The surface our binder covers is a strongly acidic patch, where a beta strand runs beside loops rich in aspartate and glutamate. It belongs to a DUF1918 domain-containing protein from Halobacteria.

Here is the target: MSFDEDDRVVLSDDHSEFDGQEGRITQVMDTMFGDATYTVSFEDGQETGIPESDLSAADDTETEE

And here is the starting design, an antibody Fv: VH: QVQLVQSGAEVKKPGSSVKVSCKASGGTFGILAISWVRQAPGQGLEWMGWIIIIEGTTNYAQKFQGRVIITADESSNTAYMELNSLKSEDTAVYYCAKNYQGYRGGRLVIRYGILAIWGQGTMVTVSS VL: DIVLTQTPLSLPVSLGDQASISCRSSQSLLRKKGKNHLHWYLQKPGQSPKLLIYKTSNRFSGVPDRFSGSGSGTDFTLKISRVEAEDLGVYFCSQGLNAPQITFGAGTKLELK

Co-folded model of the target and the binder:
Amino acid sequence: MSFDEDDRVVLSDDHSEFDGQEGRITQVMDTMFGDATYTVSFEDGQETGIPESDLSAADDTETEE
Amino acid sequence: QVQLVQSGAEVKKPGSSVKVSCKASGGTFGILAISWVRQAPGQGLEWMGWIIIIEGTTNYAQKFQGRVIITADESSNTAYMELNSLKSEDTAVYYCAKNYQGYRGGRLVIRYGILAIWGQGTMVTVSS
Amino acid sequence: DIVLTQTPLSLPVSLGDQASISCRSSQSLLRKKGKNHLHWYLQKPGQSPKLLIYKTSNRFSGVPDRFSGSGSGTDFTLKISRVEAEDLGVYFCSQGLNAPQITFGAGTKLELK
């Protein structure tokens, strides 16, 4: 499932300083091989070139017991 | 490289307002975040707030909440800081500063809170 | 607020000396991925501050290798292996752990004896 601009996402990338942070997609870039990459804006920074496999949709509700 | 050029020195009376501009010039990459930092004569640095331009969001230090307004005009690559209800203790040099950007494995990484490029400063003197 | 305490506030040196400046944070500046959000700036006399070291130990572009940063958590150090005349000025540490807020230490003035 692909993402669009303004979607809220969570980054999963052990090498990124933004790993585990929620951000907003500000740009979608097609690659020459057809897979999109994303620019995501976080609270204190931004990262480009993020593949879809490193992103998940952000939860808007936490489950409490 | 990007340079930040600020407006000229100002002399203001107590109770008035000042609006300092910060224009980005040079370079091919846009300004993503601008912080404002002031320094009273002989004193240290005090962060006032920032604007994250792509988000259109501002955040202010609690000390300045309600007196400071930070804005940007993307069409002119200019950020502004307006400080209202000026007092003599607001006499200071006001700096603008822009985010750090770097690369990690070919990815561009931008950190808003690392102040990589600073303007030349704008002296604001508040006296009667 | 996170308070940064720099020591010493004044550091008299002779050219060629090794210099060491401490910055202590009231809270840990370490994020999950082992990244410490502590940065160093130099303000030379009559100039605006300039970024020197970011994320504890990374030298910004154009910064000589005689500058090094170290530390983790709450205790950080900036070292200058051999002080030169252009190194004189005021050194500030800063932190940005909890966006959007940034705070600075009070500064350490590196000056000639």

Every structure and binding effect I describe is a computer's prediction, with nothing measured. Binder residues carry HC or LC, for heavy or light chain, and are numbered sequentially along each chain; the others are the target's. Each round mutates the current lead, initially the starting design, which has no reliably modelled binding position.

We begin in CDR-H3, with HC leucine 108 to arginine and HC isoleucine 110 to alanine. This variant is predicted to associate less readily than the current lead. Extra positive charge might suit an acidic target, but neither design docks convincingly, so contacts offer no explanation.

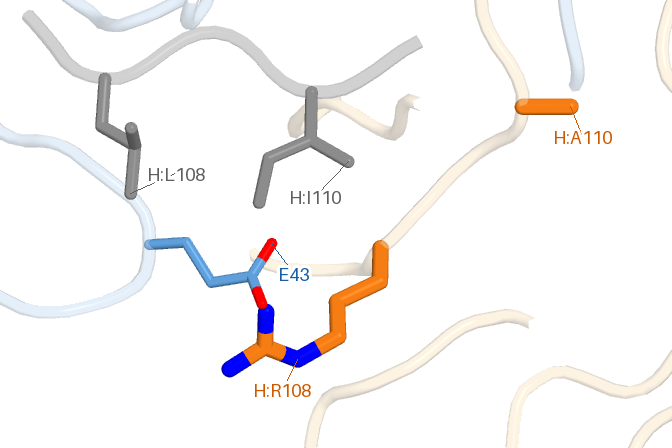
HC Leu108 to arginine and HC Ile110 to alanine near target Glu43, the old binder overlaid on the new pose, with old side chains gray, new ones orange and the target blue. These views use one predicted model apiece and draw its polar contacts as dashes; some don't hold up in repeat predictions, and the text doesn't count them.

Round two takes HC isoleucine 52 to leucine, in CDR-H2, and HC tyrosine 112 to proline, in CDR-H3. The predicted effect on binding is negative. Proline restricts the backbone, but with the placement still uncertain, we cannot trace the cause.

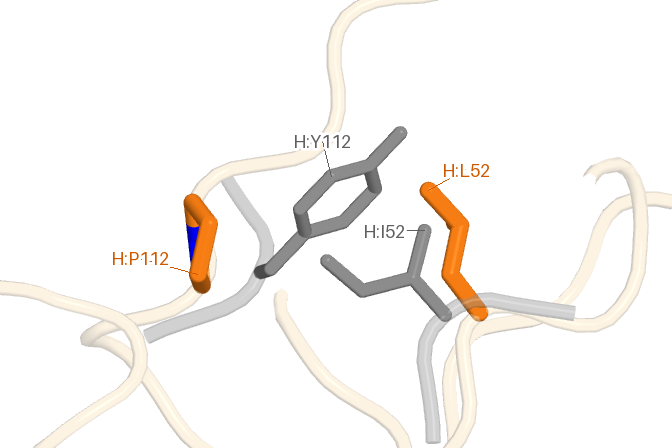
HC Ile52 to leucine and HC Tyr112 to proline, with the old binder overlaid on the new pose.

Next come HC isoleucine 31 to asparagine, in CDR-H1, and LC histidine 37 to arginine, in CDR-L1. In the model, this pair seems favorable to binding. A credible complex emerges, in which LC Arg37 forms a salt bridge with Asp44, while HC Asn31 makes no lasting contact. A long, dependably charged side chain plausibly suits this acidic loop, though the mutations are not tested separately. This becomes the current lead.

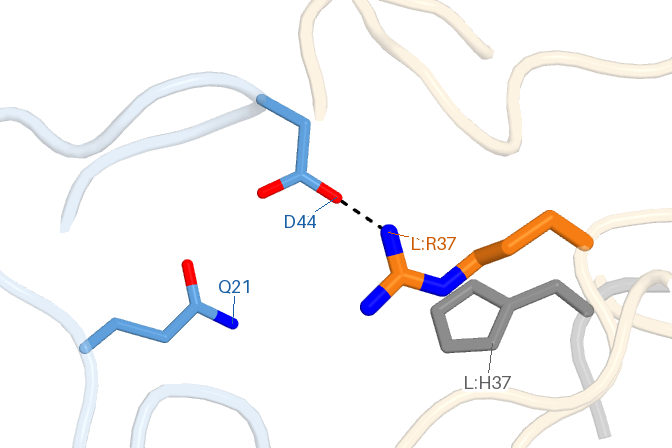
LC His37 to arginine, beside target Gln21 and Asp44.

HC leucine 108 to phenylalanine, with HC tyrosine 112 to leucine, may render the binder far less potent, by prediction. In the current lead, HC Leu108 rests on Thr48 and pairs with its backbone. HC Tyr112 hydrogen-bonds to Ser41, Gln46 and the backbone of Asp44, and lies against Asp44 and Gly45. The variant has no dependable placement, perhaps because both footholds are reshaped together.

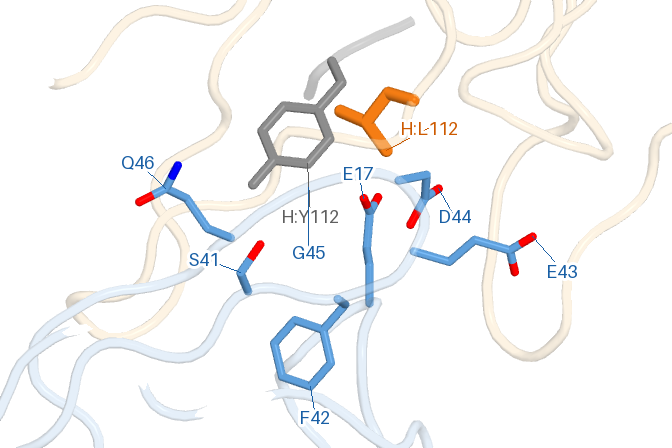
HC Tyr112 to leucine, overlaid on the earlier pose near target Ser41, Asp44 and Gln46.

With HC valine 109 to tyrosine and HC isoleucine 110 to aspartate, the variant is expected to associate far less readily. HC Val109 sits against Phe18 and Glu47, and HC Ile110 lies on Gln46, bonded backbone to backbone. After the mutations, docking is uncertain. Tyrosine may be too bulky, and aspartate brings negative charge to an already negative surface.

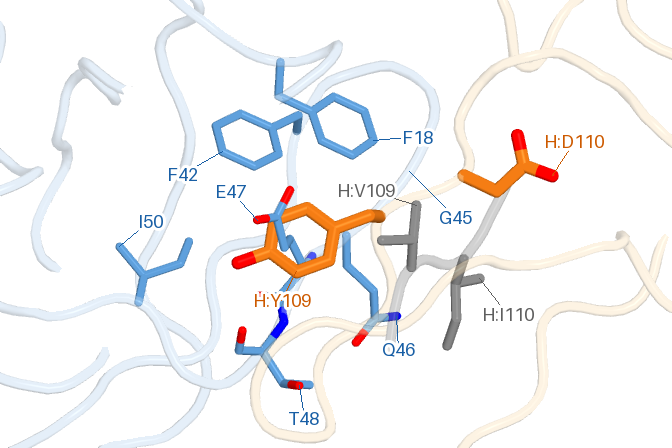
HC Val109 to tyrosine and HC Ile110 to aspartate, overlaid on the earlier pose near target Phe18, Gln46 and Glu47.

Round six combines HC arginine 111 to proline with HC tyrosine 112 to phenylalanine. The computed effect on binding is positive. Proline gives up salt bridges to Glu17 and Asp44 and only grazes the target. Phenylalanine loses the hydrogen bonds to Ser41 and Gln46, but keeps the backbone bond to Asp44 and lies across Asp44, Gly45 and now Gln46. Meanwhile, HC Glu55 stops leaning on Ser41, and LC Ala99 eases off Glu43.

Why might this help? LC Arg37 gains a salt bridge with Glu17 and a bond to the Asp44 backbone, so it may take over the lost arginine's job while proline stiffens the loop. We carry both mutations forward.

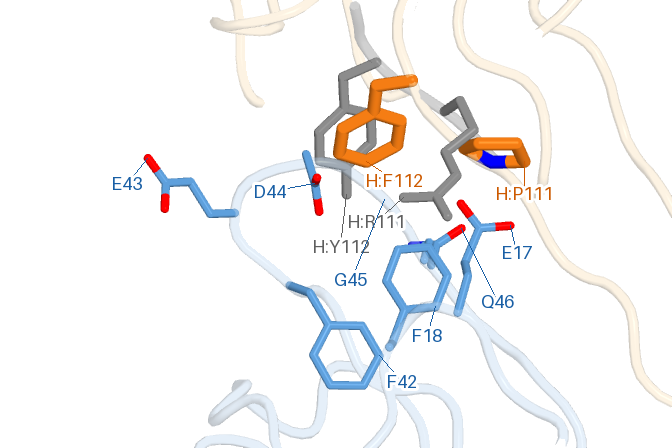
HC Arg111 to proline and HC Tyr112 to phenylalanine, near target Glu17, Asp44, Gly45 and Gln46.

Now consider HC phenylalanine 112 to proline and LC arginine 31 to tyrosine, in CDR-L1. The pair seems strongly unfavorable to modelled binding. Both original residues hold Asp44, one through its backbone and the other by a salt bridge. Proline has no amide hydrogen and tyrosine no charge, which could explain why no convincing complex remains.

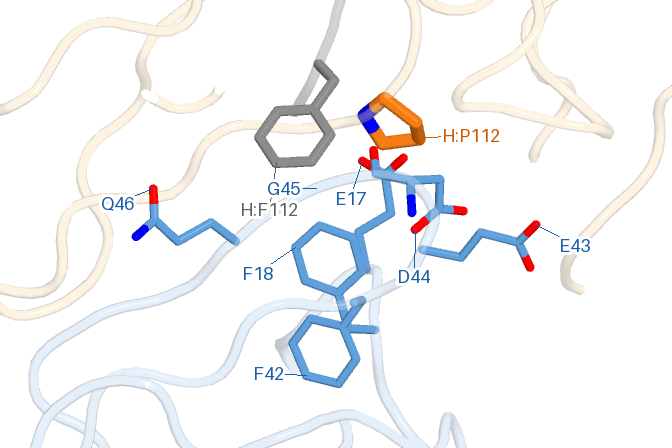
HC Phe112 to proline, near target Asp44, Gly45 and Gln46.

HC arginine 107 to histidine, in CDR-H3, with HC phenylalanine 112 to leucine, is predicted to make the binder much less potent. The arginine forms salt bridges with Asp13, Glu47 and Asp54. Histidine, shorter and mostly neutral, instead touches Thr48 and bonds to the Gly49 backbone. Leucine keeps the backbone bond to Asp44 but misses Gln46, and HC Arg104 loses its bond to the His15 backbone. Leaving that acidic cluster without this arginine is probably costly.

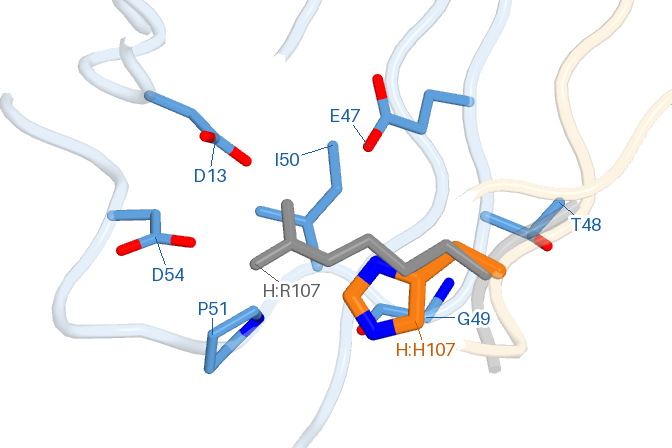
HC Arg107 to histidine, near target Asp13, Glu47, Gly49 and Asp54.

Round nine pairs HC proline 111 to arginine with HC phenylalanine 112 to leucine. The variant is computed to associate much less readily. The restored arginine reaches Glu17, but LC Arg37 loses both Glu17 and its bond to the Asp44 backbone, and leucine again misses Gln46. Small gains elsewhere, including an HC Glu55 hydrogen bond to Gln46, apparently fail to compensate.

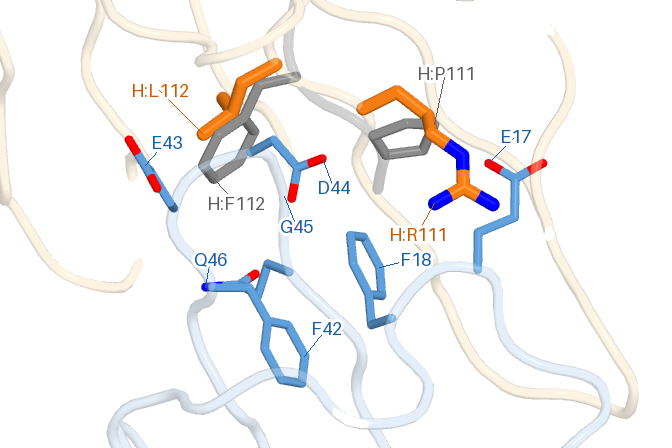
HC Pro111 to arginine and HC Phe112 to leucine, near target Glu17, Asp44 and Gln46.

For HC leucine 108 to glutamine and LC lysine 32 to glutamine, the predicted effect is strongly negative. HC Gln108 still pairs with the Thr48 backbone, but loses the packing and another hydrogen bond there, suggesting a preference for a nonpolar side chain. HC Arg104 also lets go of Asp13 and Glu47, and LC Arg37 of the Asp44 backbone. LC position 32, in CDR-L1, has no stable contact either way, though its charge could matter at a distance.

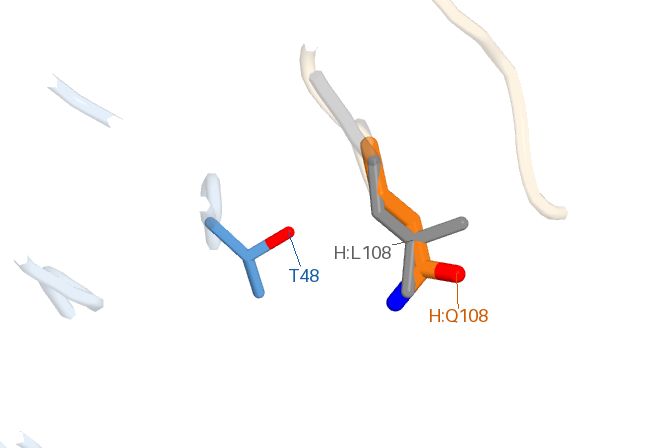
HC Leu108 to glutamine, beside target Thr48.

Then we have HC arginine 104 to glutamine, in CDR-H3, and LC alanine 99 to asparagine, in CDR-L3. These seem very unfavorable to predicted binding. The arginine bridges Asp13 and Glu47 and rests on His15 and Ser16, whereas glutamine merely brushes that loop. Asparagine gains a hydrogen bond to the Glu43 backbone, which alanine hardly reaches, but the lost salt bridges probably count for more.

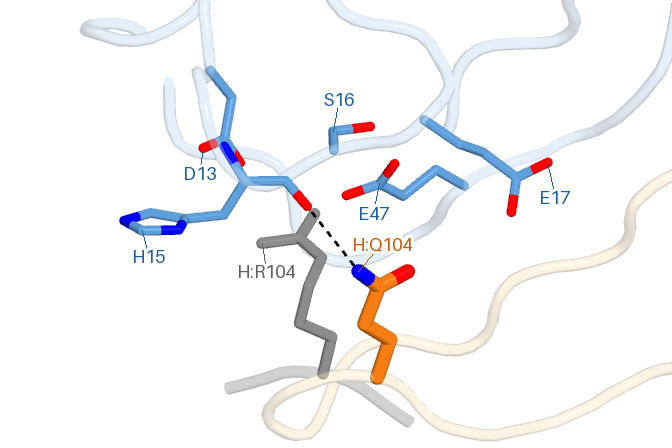
HC Arg104 to glutamine, near target Asp13, His15, Ser16 and Glu47.

LC lysine 33 to tyrosine and LC arginine 37 to lysine, both in CDR-L1, may leave the binder less potent, according to the model. Tyrosine still touches Asp19, but loses lysine's salt bridge to it and a bond to the Asp14 backbone. LC Lys37 keeps only the salt bridge to Asp44. The loop appears to need both charge and reach.

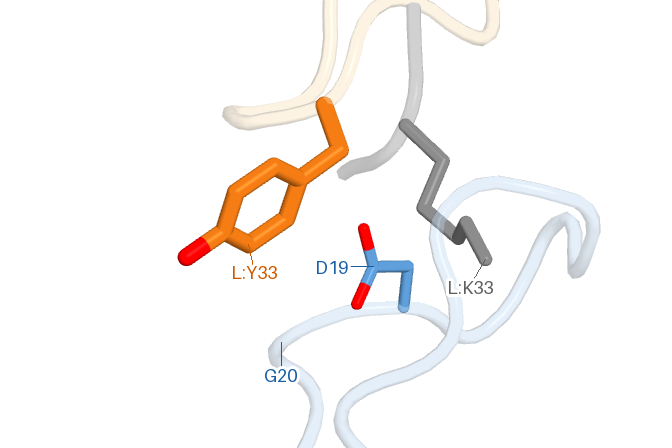
LC Lys33 to tyrosine near target Asp19 and Gly20, with the old binder overlaid on the new pose.

Taking HC valine 109 to aspartate and HC phenylalanine 112 to lysine gives a variant predicted to associate far less readily. Its placement is unreliable. Aspartate replaces a valine resting on Glu47, inviting repulsion, and lysine lacks the flat ring that covers Asp44 through Gln46.

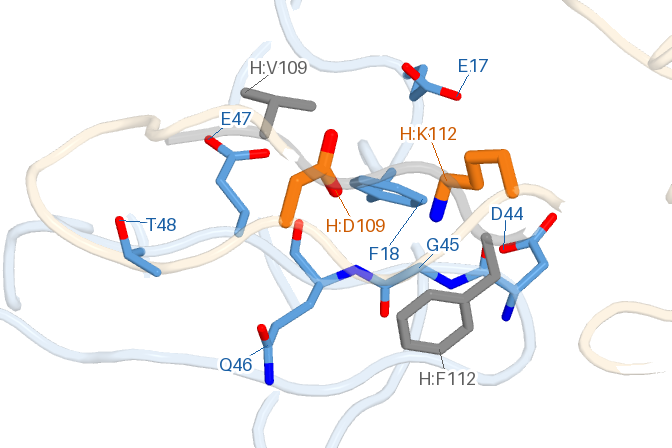
HC Val109 to aspartate and HC Phe112 to lysine, overlaid on the earlier pose near target Asp44, Gln46 and Glu47.

The modelled effect of HC arginine 107 to leucine and HC leucine 108 to lysine is sharply negative. Net charge is unchanged, yet the binder no longer docks convincingly. Position presumably matters: the charge leaves the residue facing Asp13, Glu47 and Asp54 for the one facing neutral Thr48.

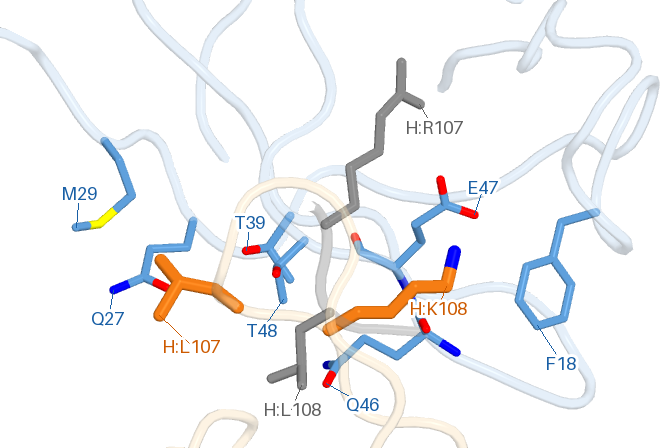
HC Arg107 to leucine and HC Leu108 to lysine, overlaid on the earlier pose near target Glu47 and Thr48.

HC valine 109 to lysine, alongside LC arginine 31 to tyrosine, seems highly unfavorable in the calculation. Lysine might complement Glu47, but no trustworthy complex forms. It may fit poorly in the compact valine's place, or losing the LC Arg31 salt bridge to Asp44 may dominate.

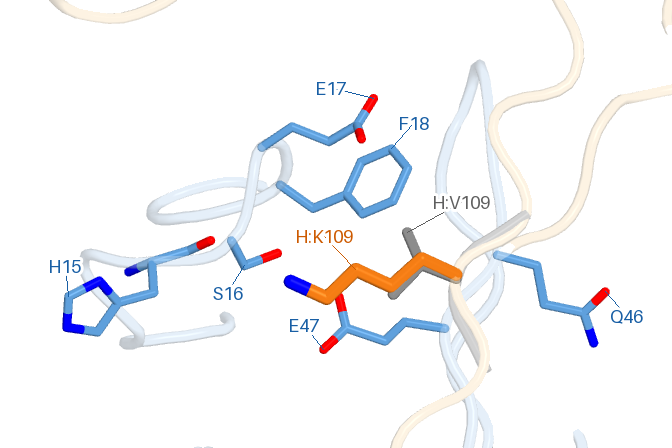
HC Val109 to lysine, near target Phe18 and Glu47.

HC arginine 104 to lysine and LC arginine 37 to lysine are expected to render the binder less potent. HC Lys104 keeps the bond to the His15 backbone but loses Asp13 and Glu47. LC Lys37 retains both salt bridges but loses its packing and backbone bond with Asp44. Charge is conserved, so arginine's broad guanidinium group, which can engage several partners, likely matters.

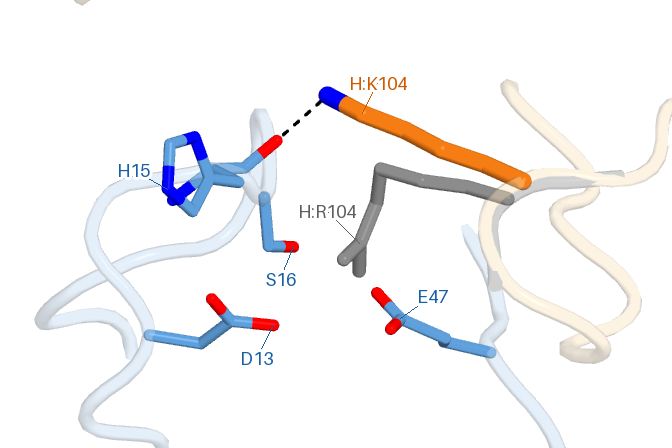
HC Arg104 to lysine, near target Asp13, His15 and Glu47.

With HC leucine 108 to isoleucine and HC phenylalanine 112 to leucine, the variant is modelled to associate less readily. Isoleucine preserves the Thr48 contacts, while leucine once more misses Gln46. LC Arg37 loses Glu17 and the Asp44 backbone, and HC Arg104 the His15 backbone. The missing ring is the likelier cause, though it is not isolated.

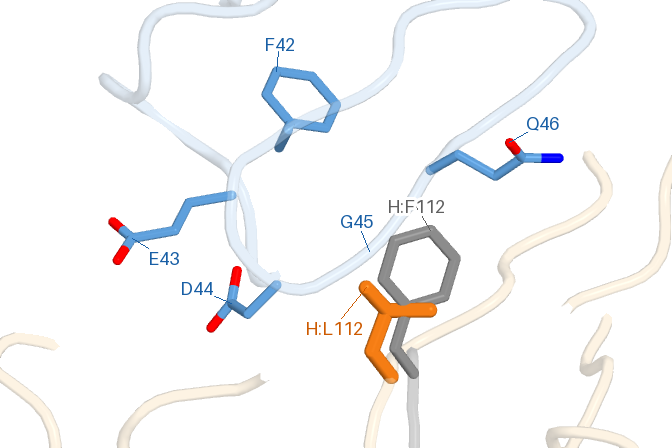
HC Phe112 to leucine, near target Asp44, Gly45 and Gln46.

Round eighteen brings HC leucine 32 to tyrosine, in CDR-H1, and LC leucine 97 to phenylalanine, in CDR-L3. The predicted effect on binding is positive. Neither position holds the target before or after, and HC Arg104 loses its bond to the His15 backbone, so contacts do not explain the gain. Perhaps the rings support neighboring loops. We keep both.

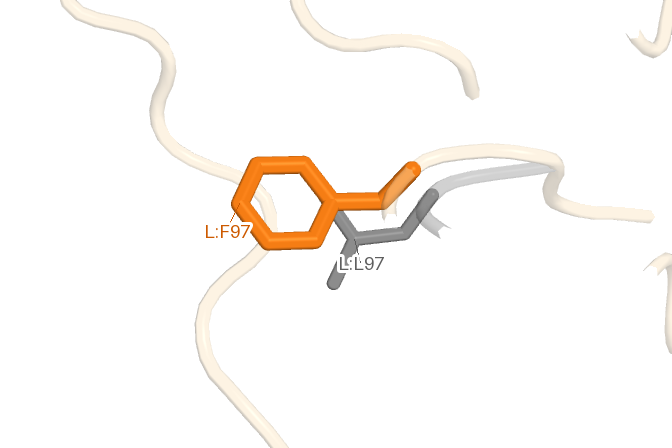
A close view of LC Leu97 to phenylalanine.

That gives us the best design overall: VH: QVQLVQSGAEVKKPGSSVKVSCKASGGTFGNYAISWVRQAPGQGLEWMGWIIIIEGTTNYAQKFQGRVIITADESSNTAYMELNSLKSEDTAVYYCAKNYQGYRGGRLVIPFGILAIWGQGTMVTVSS VL: DIVLTQTPLSLPVSLGDQASISCRSSQSLLRKKGKNRLHWYLQKPGQSPKLLIYKTSNRFSGVPDRFSGSGSGTDFTLKISRVEAEDLGVYFCSQGFNAPQITFGAGTKLELK

It carries HC Asn31, Tyr32, Pro111 and Phe112, with LC Arg37 and Phe97. It is predicted to bind far better than the start, although confidence in its interface is only moderate.

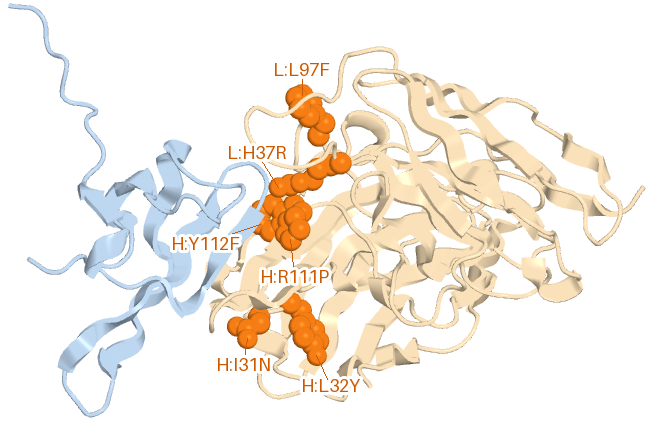
The whole final complex, target pale blue and binder pale orange, with side chains that differ from the start as orange spheres.

So what does this target want? Bearing in mind that the mutations always come in pairs, the predictions favor well-placed positive charge: arginines at HC 104 and 107 for Asp13 and Glu47, the latter also reaching Asp54; arginines at LC 31 and 37 for Glu17 and Asp44; and lysine at LC 33 for Asp19. They also favor a nonpolar stretch of HC Leu108, Val109 and Ile110 running along the target's strand, with backbone bonds to Thr48 and Gln46, followed by HC Pro111 and a phenylalanine at HC 112 covering Asp44 through Gln46. They argue against trading those arginines away, even for lysine, against charged, polar or bulky replacements in the nonpolar stretch, and against giving up the aromatic ring at HC 112.